The binder covered a patch of a DUF4258 domain-containing protein from Pseudomonadota where helix, strands and loops come together. The surface is rich in arginine and lysine, with histidine, tryptophan and small nonpolar side chains set among them.

Target sequence: MFCRRFERQVHVTRHARERMLERNISEAQLVELLETGDTRFKDDTRLWIAKAFPKRTDNLVCAAVVLEDLLVVKTVMHHFDWEAMP

Starting minibinder, 88 residues: NKKLLKQFKKLLKKAKKISKKKQKNILKKIEKLLKKMGLKDSQYYSAVMLVTDIAKKGKKATTDDIIDLFYLYIIDPEEEEDFDFDLQ

Predicted starting complex, target first:
């Protein structure tokens, strides 16, 4: 899995895959999220990427990622709201 | 770093105090895990960020939110293959 936006191979952690299964988020949706979502950096390497999906009813889907040699997806959240972001 | 450890302890105490019972139990588990793992010098800043973000969410933080932030800040991808929060 490659993300063109960040020019990195994507590593989806075991925890992130478990969250995706629990929240019915497909790999195709994850790729779309990473490529097109709105971004907000926490620091130089940590960022959140979030967007709404038209067919979903749980507000934003958000990936919390770390940019290293890889794009590491640490977790995937839903019912996400930018105002509630820490 | 002595300043970061002091800040971590202060913020963790604040987060526990304002959290509901389930969230407080998760915070206690995280504290035990961090003591057992032993933080590298590079991880002290991440631990402070973890408890800062939990405290900012306050009463709105779910147990899943806290666990998600723990994975974001504390668990390296290489360690994650052998780590399961629920089995700790």
């Amino acid at each position: 899995m490659f993300c063109r936006r960040f020019e990195r191979q994507v590593h989806v952690t075991r925890h992130a895959r478990e969250r995706m299964l629990e929240r019915n988020i497909s790999e195709a949706q994850l790729v779309e999220l990473l490529e097109t979502g709105d971004t907000r950096f926490k620091d130089d390497t940590r960022l959140w990427i979030a967007k709404a999906f038209p067919k979903r009813t749980d507000n934003l889907v958000c990936a919390a990622v770390v940019l290293e040699d890889l794009l590491v997806v640490k977790t995937v959240m839903h019912h996400f709201d930018w105002e509630a972001m820490p | 770093n002595k300043k970061l450890l002091k800040q971590f302890k202060k913020l963790l105490k604040k987060a526990k105090k304002i959290s509901k019972k389930k969230q407080k139990n998760i915070l206690k588990k995280i504290e035990k895990l961090l003591k057992k793992m032993g933080l590298k010098d590079s991880q002290y800043y991440s631990a402070v960020m973890l408890v800062t973000d939990i405290a900012k969410k306050g009463k709105k933080a779910t147990t899943d939110d806290i666990i998600d932030l723990f994975y974001l800040y504390i668990i390296d991808p290489e360690e994650e293959e052998d780590f399961d929060f629920d089995l700790q």

The binder's fourth helix lay against the target's helical His15, Arg19 and Arg23 and its strand residues Arg46, Trp48 and Lys74, while the third helix reached target Lys42. Every structure here was predicted, and every binding outcome was inferred from those structures rather than measured.

## Candidate 1: K56G

Binder Lys56, in the third helix, rested on target Pro86, close to the like charge of target Lys42. For the K56G variant, predicted binding was about the same, and the starting design remained the running best. Glycine only grazed Pro86, so relief from repulsion may have offset the lost packing.

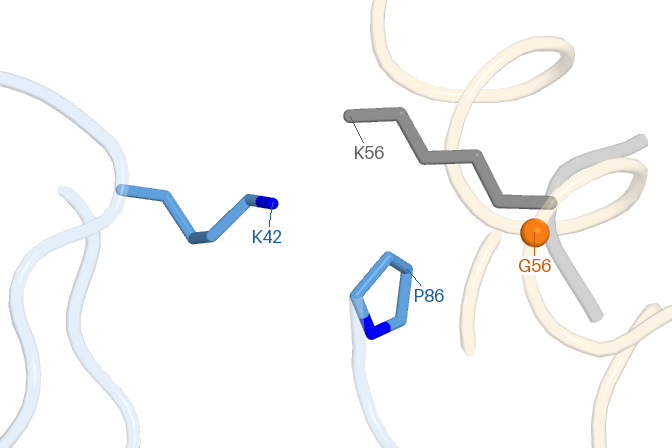
K56G beside target Lys42 and Pro86, with the old side chain gray, the new one orange and target residues blue. Each close-up shows one of several predicted models, with close polar atoms joined by dashes; the text follows the consensus of the predictions, so the two can differ.

## Candidate 2: D53G+K56L

Binder Asp53 formed a salt bridge with target Lys42 and, like Lys56 a turn away, touched target Pro86. The bottom line on D53G+K56L was far poorer predicted binding, and the pair was dropped. No reliable pose emerged. Since position 56 had tolerated glycine, the missing salt bridge was the likelier cause, though leucine was never tested alone.

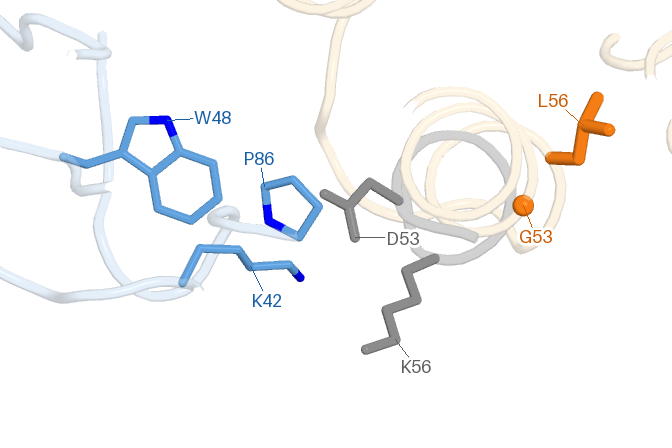
D53G+K56L laid onto the earlier pose, near target Lys42, Trp48 and Pro86.

## Candidate 3: I67S

Binder Ile67, in the fourth helix, only brushed target His15 and Arg19. Bearing I67S, the binder was predicted to bind far less strongly, and the edit was discarded. The variant could not be placed with confidence. Such light contacts do not explain this; isoleucine may have supported the binder's own fold.

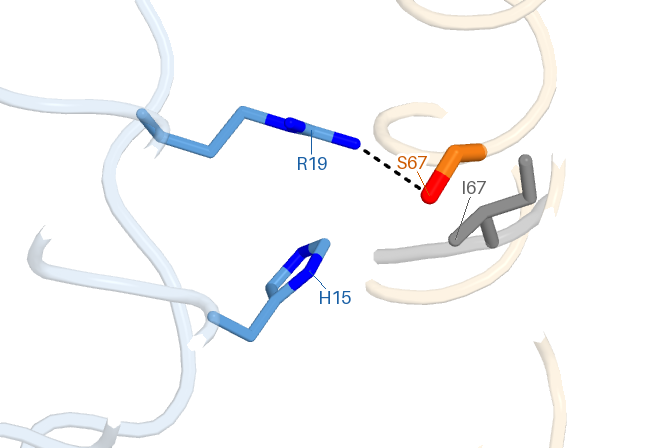
I67S beside target His15 and Arg19.

## Candidate 4: I74M

Binder Ile74, ending the fourth helix, had no lasting contact with the target. For the I74M variant, the modelled interface was far worse, so isoleucine stayed. Methionine made no steady contact either, but binder Tyr71 lost its backbone hydrogen bond to target Lys74, and binder Leu72 left target Arg46. Replacing a branched side chain with a flexible one may have shifted the helix.

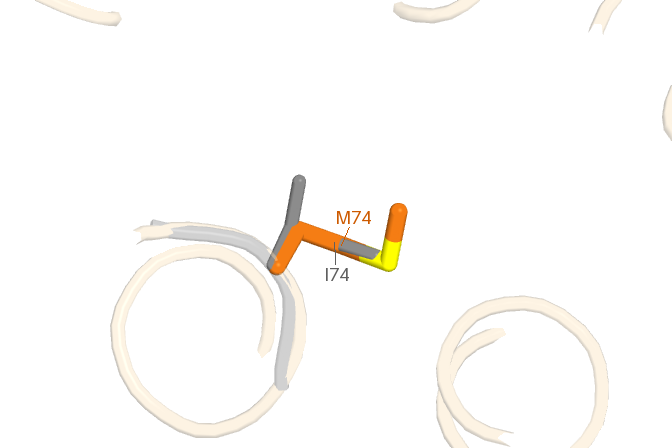
I74M, with no target residue close enough to draw.

## Candidate 5: Y71H+P77S

Binder Tyr71 lay against target His15 and made a backbone hydrogen bond to target Lys74, while binder Pro77, in the fifth helix, grazed target Val72. The verdict on Y71H+P77S was poorer predicted binding, and neither edit was kept. His71 touched and hydrogen-bonded to His15, Ser77 skimmed target His11, Val72 and Lys74, and binder Leu72 lost its backbone bond to Lys74. Either the smaller ring or the loss of proline's rigidity could have been responsible.

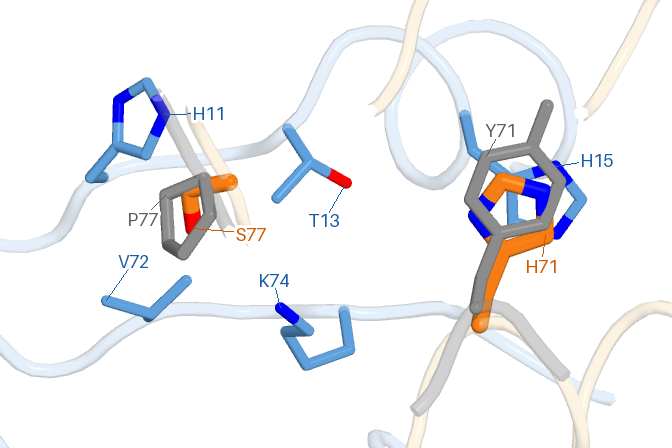
Y71H+P77S among target His11, Thr13, His15, Val72 and Lys74.

## Candidate 6: P77E

Binder Pro77, with its faint contact to target Val72, was next changed alone. With P77E, the binder was expected to bind with roughly unchanged strength, and the running best stood. Glu77 packed against and hydrogen-bonded to target His11. Meanwhile, binder Asp64 stopped packing on target Arg19, and binder Tyr71 and Leu72 lost their backbone bonds to target Lys74. Gains and losses may have cancelled.

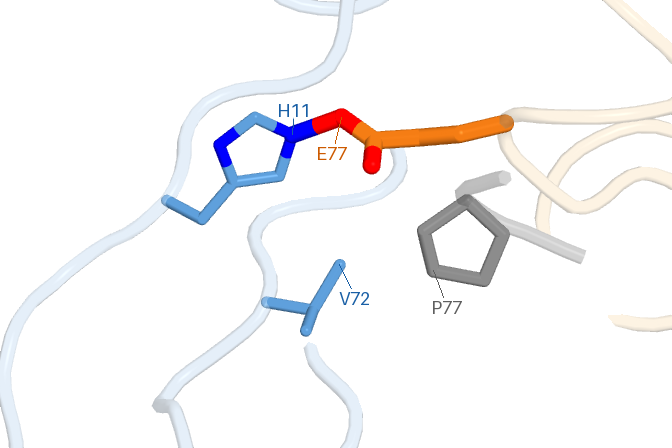
P77E beside target His11 and Val72.

## Candidate 7: K57G+D68W

Binder Lys57 hardly reached target Ala84. Binder Asp68, in the fourth helix, formed salt bridges with the target's Arg19 and Arg23, hydrogen-bonded to its His15 and Thr75, and rested on its Thr75 and Met77. For the K57G+D68W variant, computed binding was far worse, and both edits were dropped. There was no dependable pose. A bulky, neutral ring probably could not replace that polar network, although glycine may also have weakened the third helix.

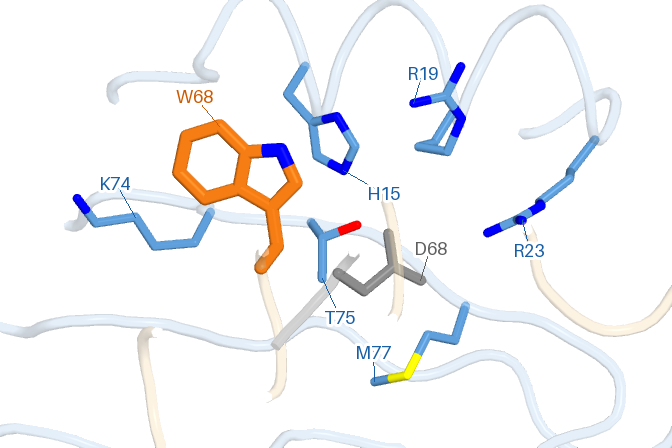
D68W among target His15, Arg19, Arg23, Thr75 and Met77.

## Candidate 8: Q23S+K57F+E79N

Binder Gln23 and Glu79, in the second and fifth helices, had no steady target partners, and Lys57 grazed target Ala84. The result for Q23S+K57F+E79N was much poorer predicted binding, leaving the running best unchanged. Phe57 settled against target Ala84, Met85 and Pro86, the other two stayed unengaged, and binder Tyr71 lost its backbone bond to target Lys74. These contacts do not account for so large a drop.

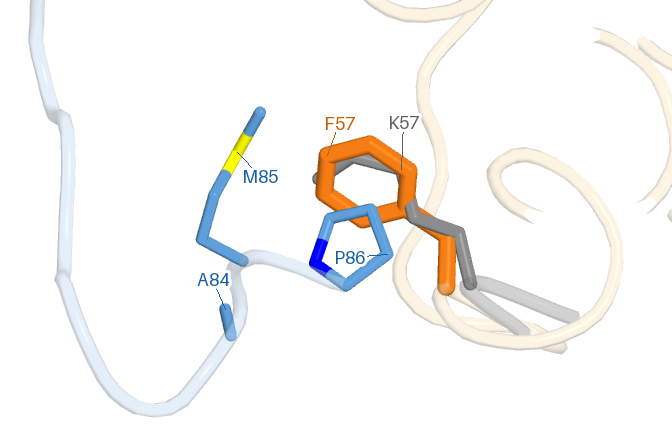
K57F beside target Ala84, Met85 and Pro86.

## Candidate 9: D64E+E81L

Binder Asp64, in the fourth helix, paired with the charges of target Arg19 and Arg23, while binder Glu81 brushed target Arg14. Carrying D64E+E81L, the binder was predicted to bind far less strongly, and the pair was set aside. Its placement was uncertain. Glutamate keeps the charge but may have been too long, or losing the acid near Arg14 may have mattered.

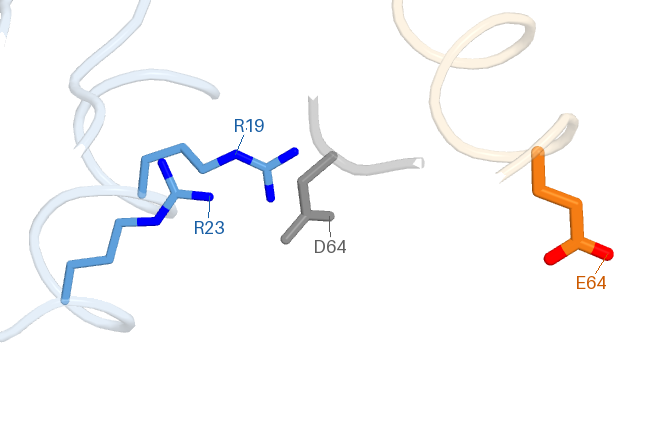
D64E laid onto the earlier pose, beside target Arg19 and Arg23.

## Candidate 10: S46N+L72F

Binder Ser46, in the third helix, hydrogen-bonded to target Arg46. Binder Leu72 nestled among target Arg46, Trp48, Ala64 and Lys74. For the S46N+L72F variant, the predicted interface was better, and it became the running best. Asn46 scarcely touched Arg46, whereas Phe72 kept leucine's contacts, including the backbone bond to Lys74, and added target Val65. The larger ring plausibly filled this site more fully, though neither edit was tested alone.

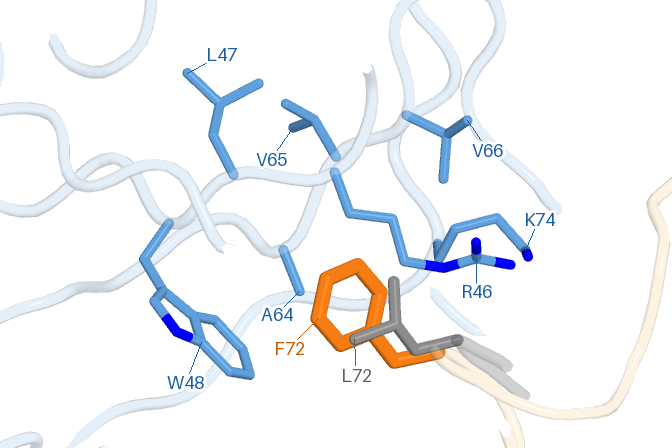
L72F among target Arg46, Trp48, Ala64, Val65 and Lys74.

## Candidate 11: T63E

Binder Thr63, in the fourth helix, made no persistent target contact. The bottom line on T63E was improved predicted binding, and the edit was carried forward. Glu63 had no steady partner either, so contacts do not explain the gain. Longer-range attraction to the basic surface, or glutamate's greater preference for helices, might have helped.

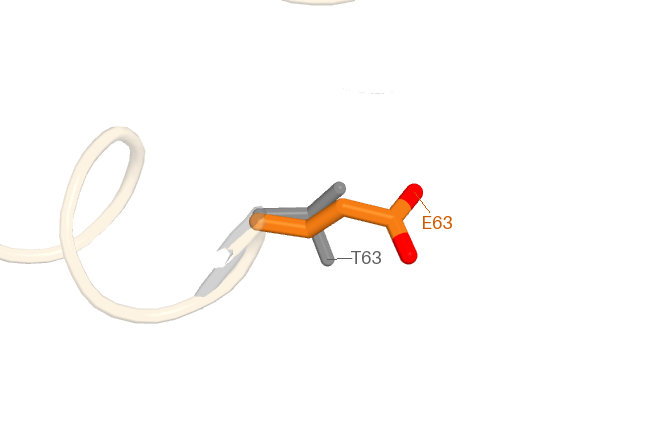
T63E, with no target residue near enough to show.

## Candidate 12: D68N+Y71H+F72W

Binder Asp68 held its polar network, Tyr71 leaned on target His15, and binder Phe72 occupied the site around target Trp48. Bearing D68N+Y71H+F72W, the binder was expected to bind far less strongly, and none of the edits survived. No trustworthy pose was found. Neutralizing Asp68 probably removed its salt bridges, but the smaller ring at 71 or the larger one at 72 could have contributed.

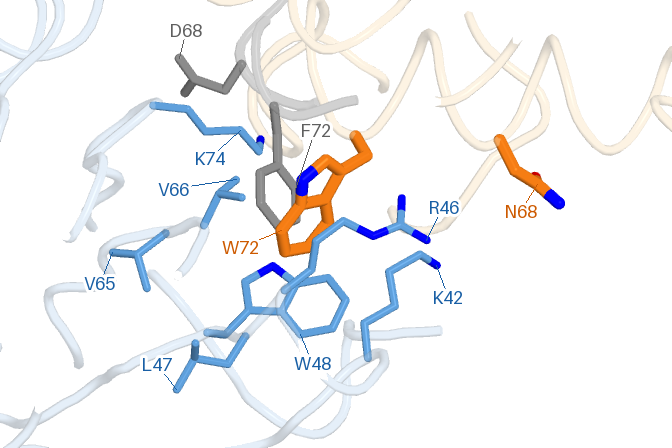
D68N+F72W, with target Lys42, Arg46, Trp48, Val65 and Lys74.

## Candidate 13: S19L+Y73W+D82E

Binder Tyr73, in the fourth helix, lay against target Lys42 and Arg46. Binder Ser19, in a loop, and Asp82, in the fifth helix, had no stable target contacts. For the S19L+Y73W+D82E variant, modelled binding was better, making it the running best.

Trp73 kept tyrosine's partners, and the other two remained unengaged. Binder Asp53 gained packing on target Trp48, and binder Phe72 traded target Val65 for Lys42. Binder Met49 left Lys42, and binder Glu80 lost a hydrogen bond to the backbone of target Arg14. Tryptophan's broader face may suit the long cationic side chains, but its contribution was not isolated.

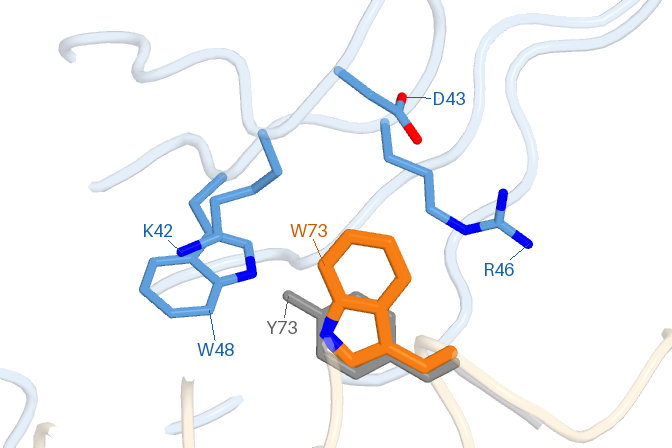
Y73W beside target Lys42, Asp43, Arg46 and Trp48.

## Candidate 14: D68K

Binder Asp68 still bridged target Arg19 and Arg23. The verdict on D68K was far poorer predicted binding, so aspartate stayed. The variant had no convincing pose. Lysine presumably turned attraction to the arginines into repulsion, consistent with the earlier candidates that lost this acid.

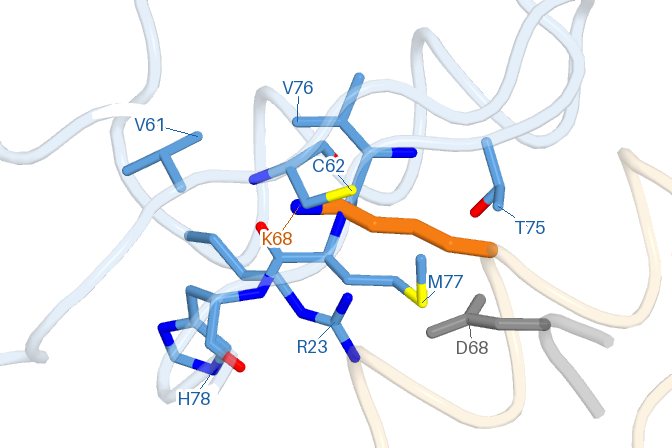
D68K laid onto the earlier pose, near target Arg23, Thr75 and Met77.

## Candidate 15: D53L+D68P+Y71V

Binder Asp53 engaged target Lys42 and Trp48, binder Asp68 held the arginine pair, and binder Tyr71 met target His15 and Lys74. With D53L+D68P+Y71V, the binder was predicted to bind much less strongly, and the set was discarded. It could not be reliably positioned. Two acids and a ring were gone and proline had entered a helix, any of which might have sufficed.

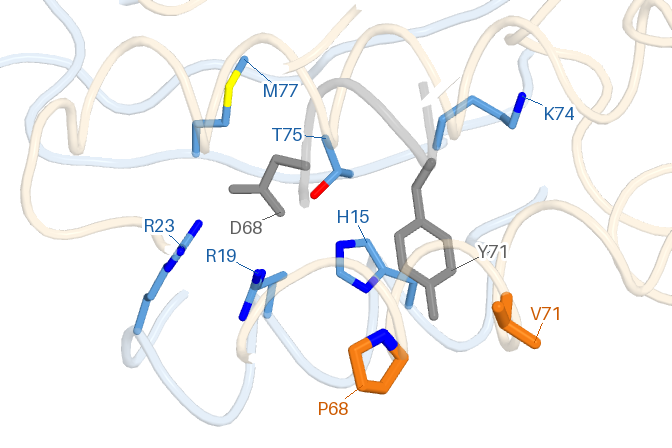
D68P+Y71V laid onto the earlier pose, near target His15, Arg19, Arg23 and Lys74.

## Candidate 16: Y71L

Binder Tyr71 rested on target His15 and made a backbone bond to target Lys74. For the Y71L variant, the computed interface was far worse, and tyrosine was retained. Leu71 kept both contacts, but binder Phe72 lost its hold on Lys74, and binder Glu80 exchanged its bond to the His15 backbone for packing on Lys74. Binder Pro77 settled onto target Val66 and Val72. Tyrosine's large ring may have set the local geometry in a way that smaller side chains could not.

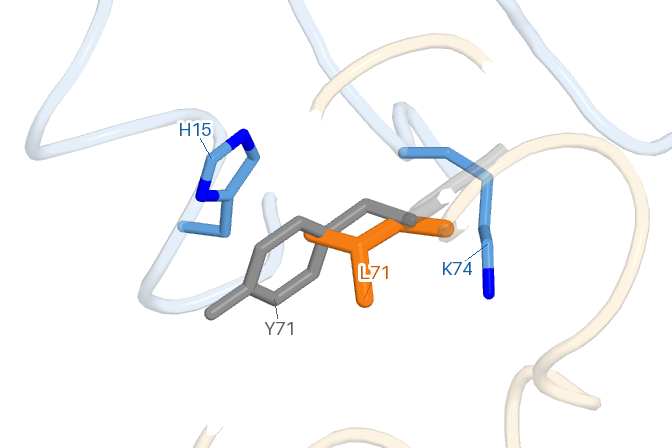
Y71L beside target His15 and Lys74.

## Candidate 17: D53N+I67E

Binder Asp53 paired with target Lys42 and touched Trp48, while binder Ile67 skimmed target His15 and Arg19. The result for D53N+I67E was far poorer predicted binding, and the running best stood. Asn53 lost both partners and rested on target Pro86. Glu67 packed against His15 and formed a salt bridge with Arg19, and binder Asp64, Pro77 and Glu80 also gained contacts. Losing the Lys42 bridge, or isoleucine's possible structural role, may have outweighed these additions.

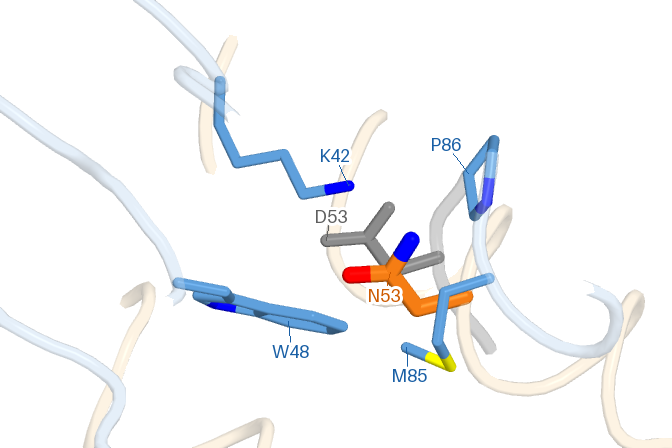
D53N beside target Lys42, Trp48, Met85 and Pro86.

## The overall best design

Candidate 13 was the overall best. It carried S19L+S46N+T63E+L72F+Y73W+D82E, had a confidently modelled interface, and was predicted to bind far better than the start.

Final sequence: NKKLLKQFKKLLKKAKKILKKKQKNILKKIEKLLKKMGLKDSQYYNAVMLVTDIAKKGKKATEDDIIDLFYFWIIDPEEEEEFDFDLQ

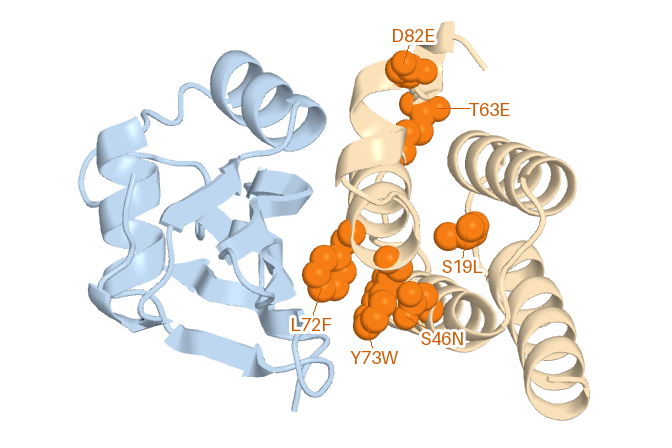
The final complex, with the target pale blue, the binder pale orange and side chains that differ from the start as orange spheres.

The predictions favored acids facing the target's positive charges: binder Asp64 and Asp68 against target Arg19 and Arg23, and binder Asp53 against target Lys42. The evidence was firmest for Asp68, the only one changed alone. They also favored aromatic rings on the fourth helix, with binder Tyr71 on target His15, binder Phe72 by target Trp48 and Ala64, and binder Trp73 on target Lys42 and Arg46, although the last two arrived alongside other edits. Backbone hydrogen bonds from binder positions 71, 72 and 75 to target Lys74 rounded out the interface, along with binder Glu80 beside target Thr13, Arg14 and His15.

Away from close contact, the predictions favored glutamate at binder position 63 and isoleucine at 67 and 74, while 56 and 77 each tolerated a change. They argued against removing or reversing the charge at 68, shrinking Tyr71, or giving up an established salt bridge for new contacts elsewhere.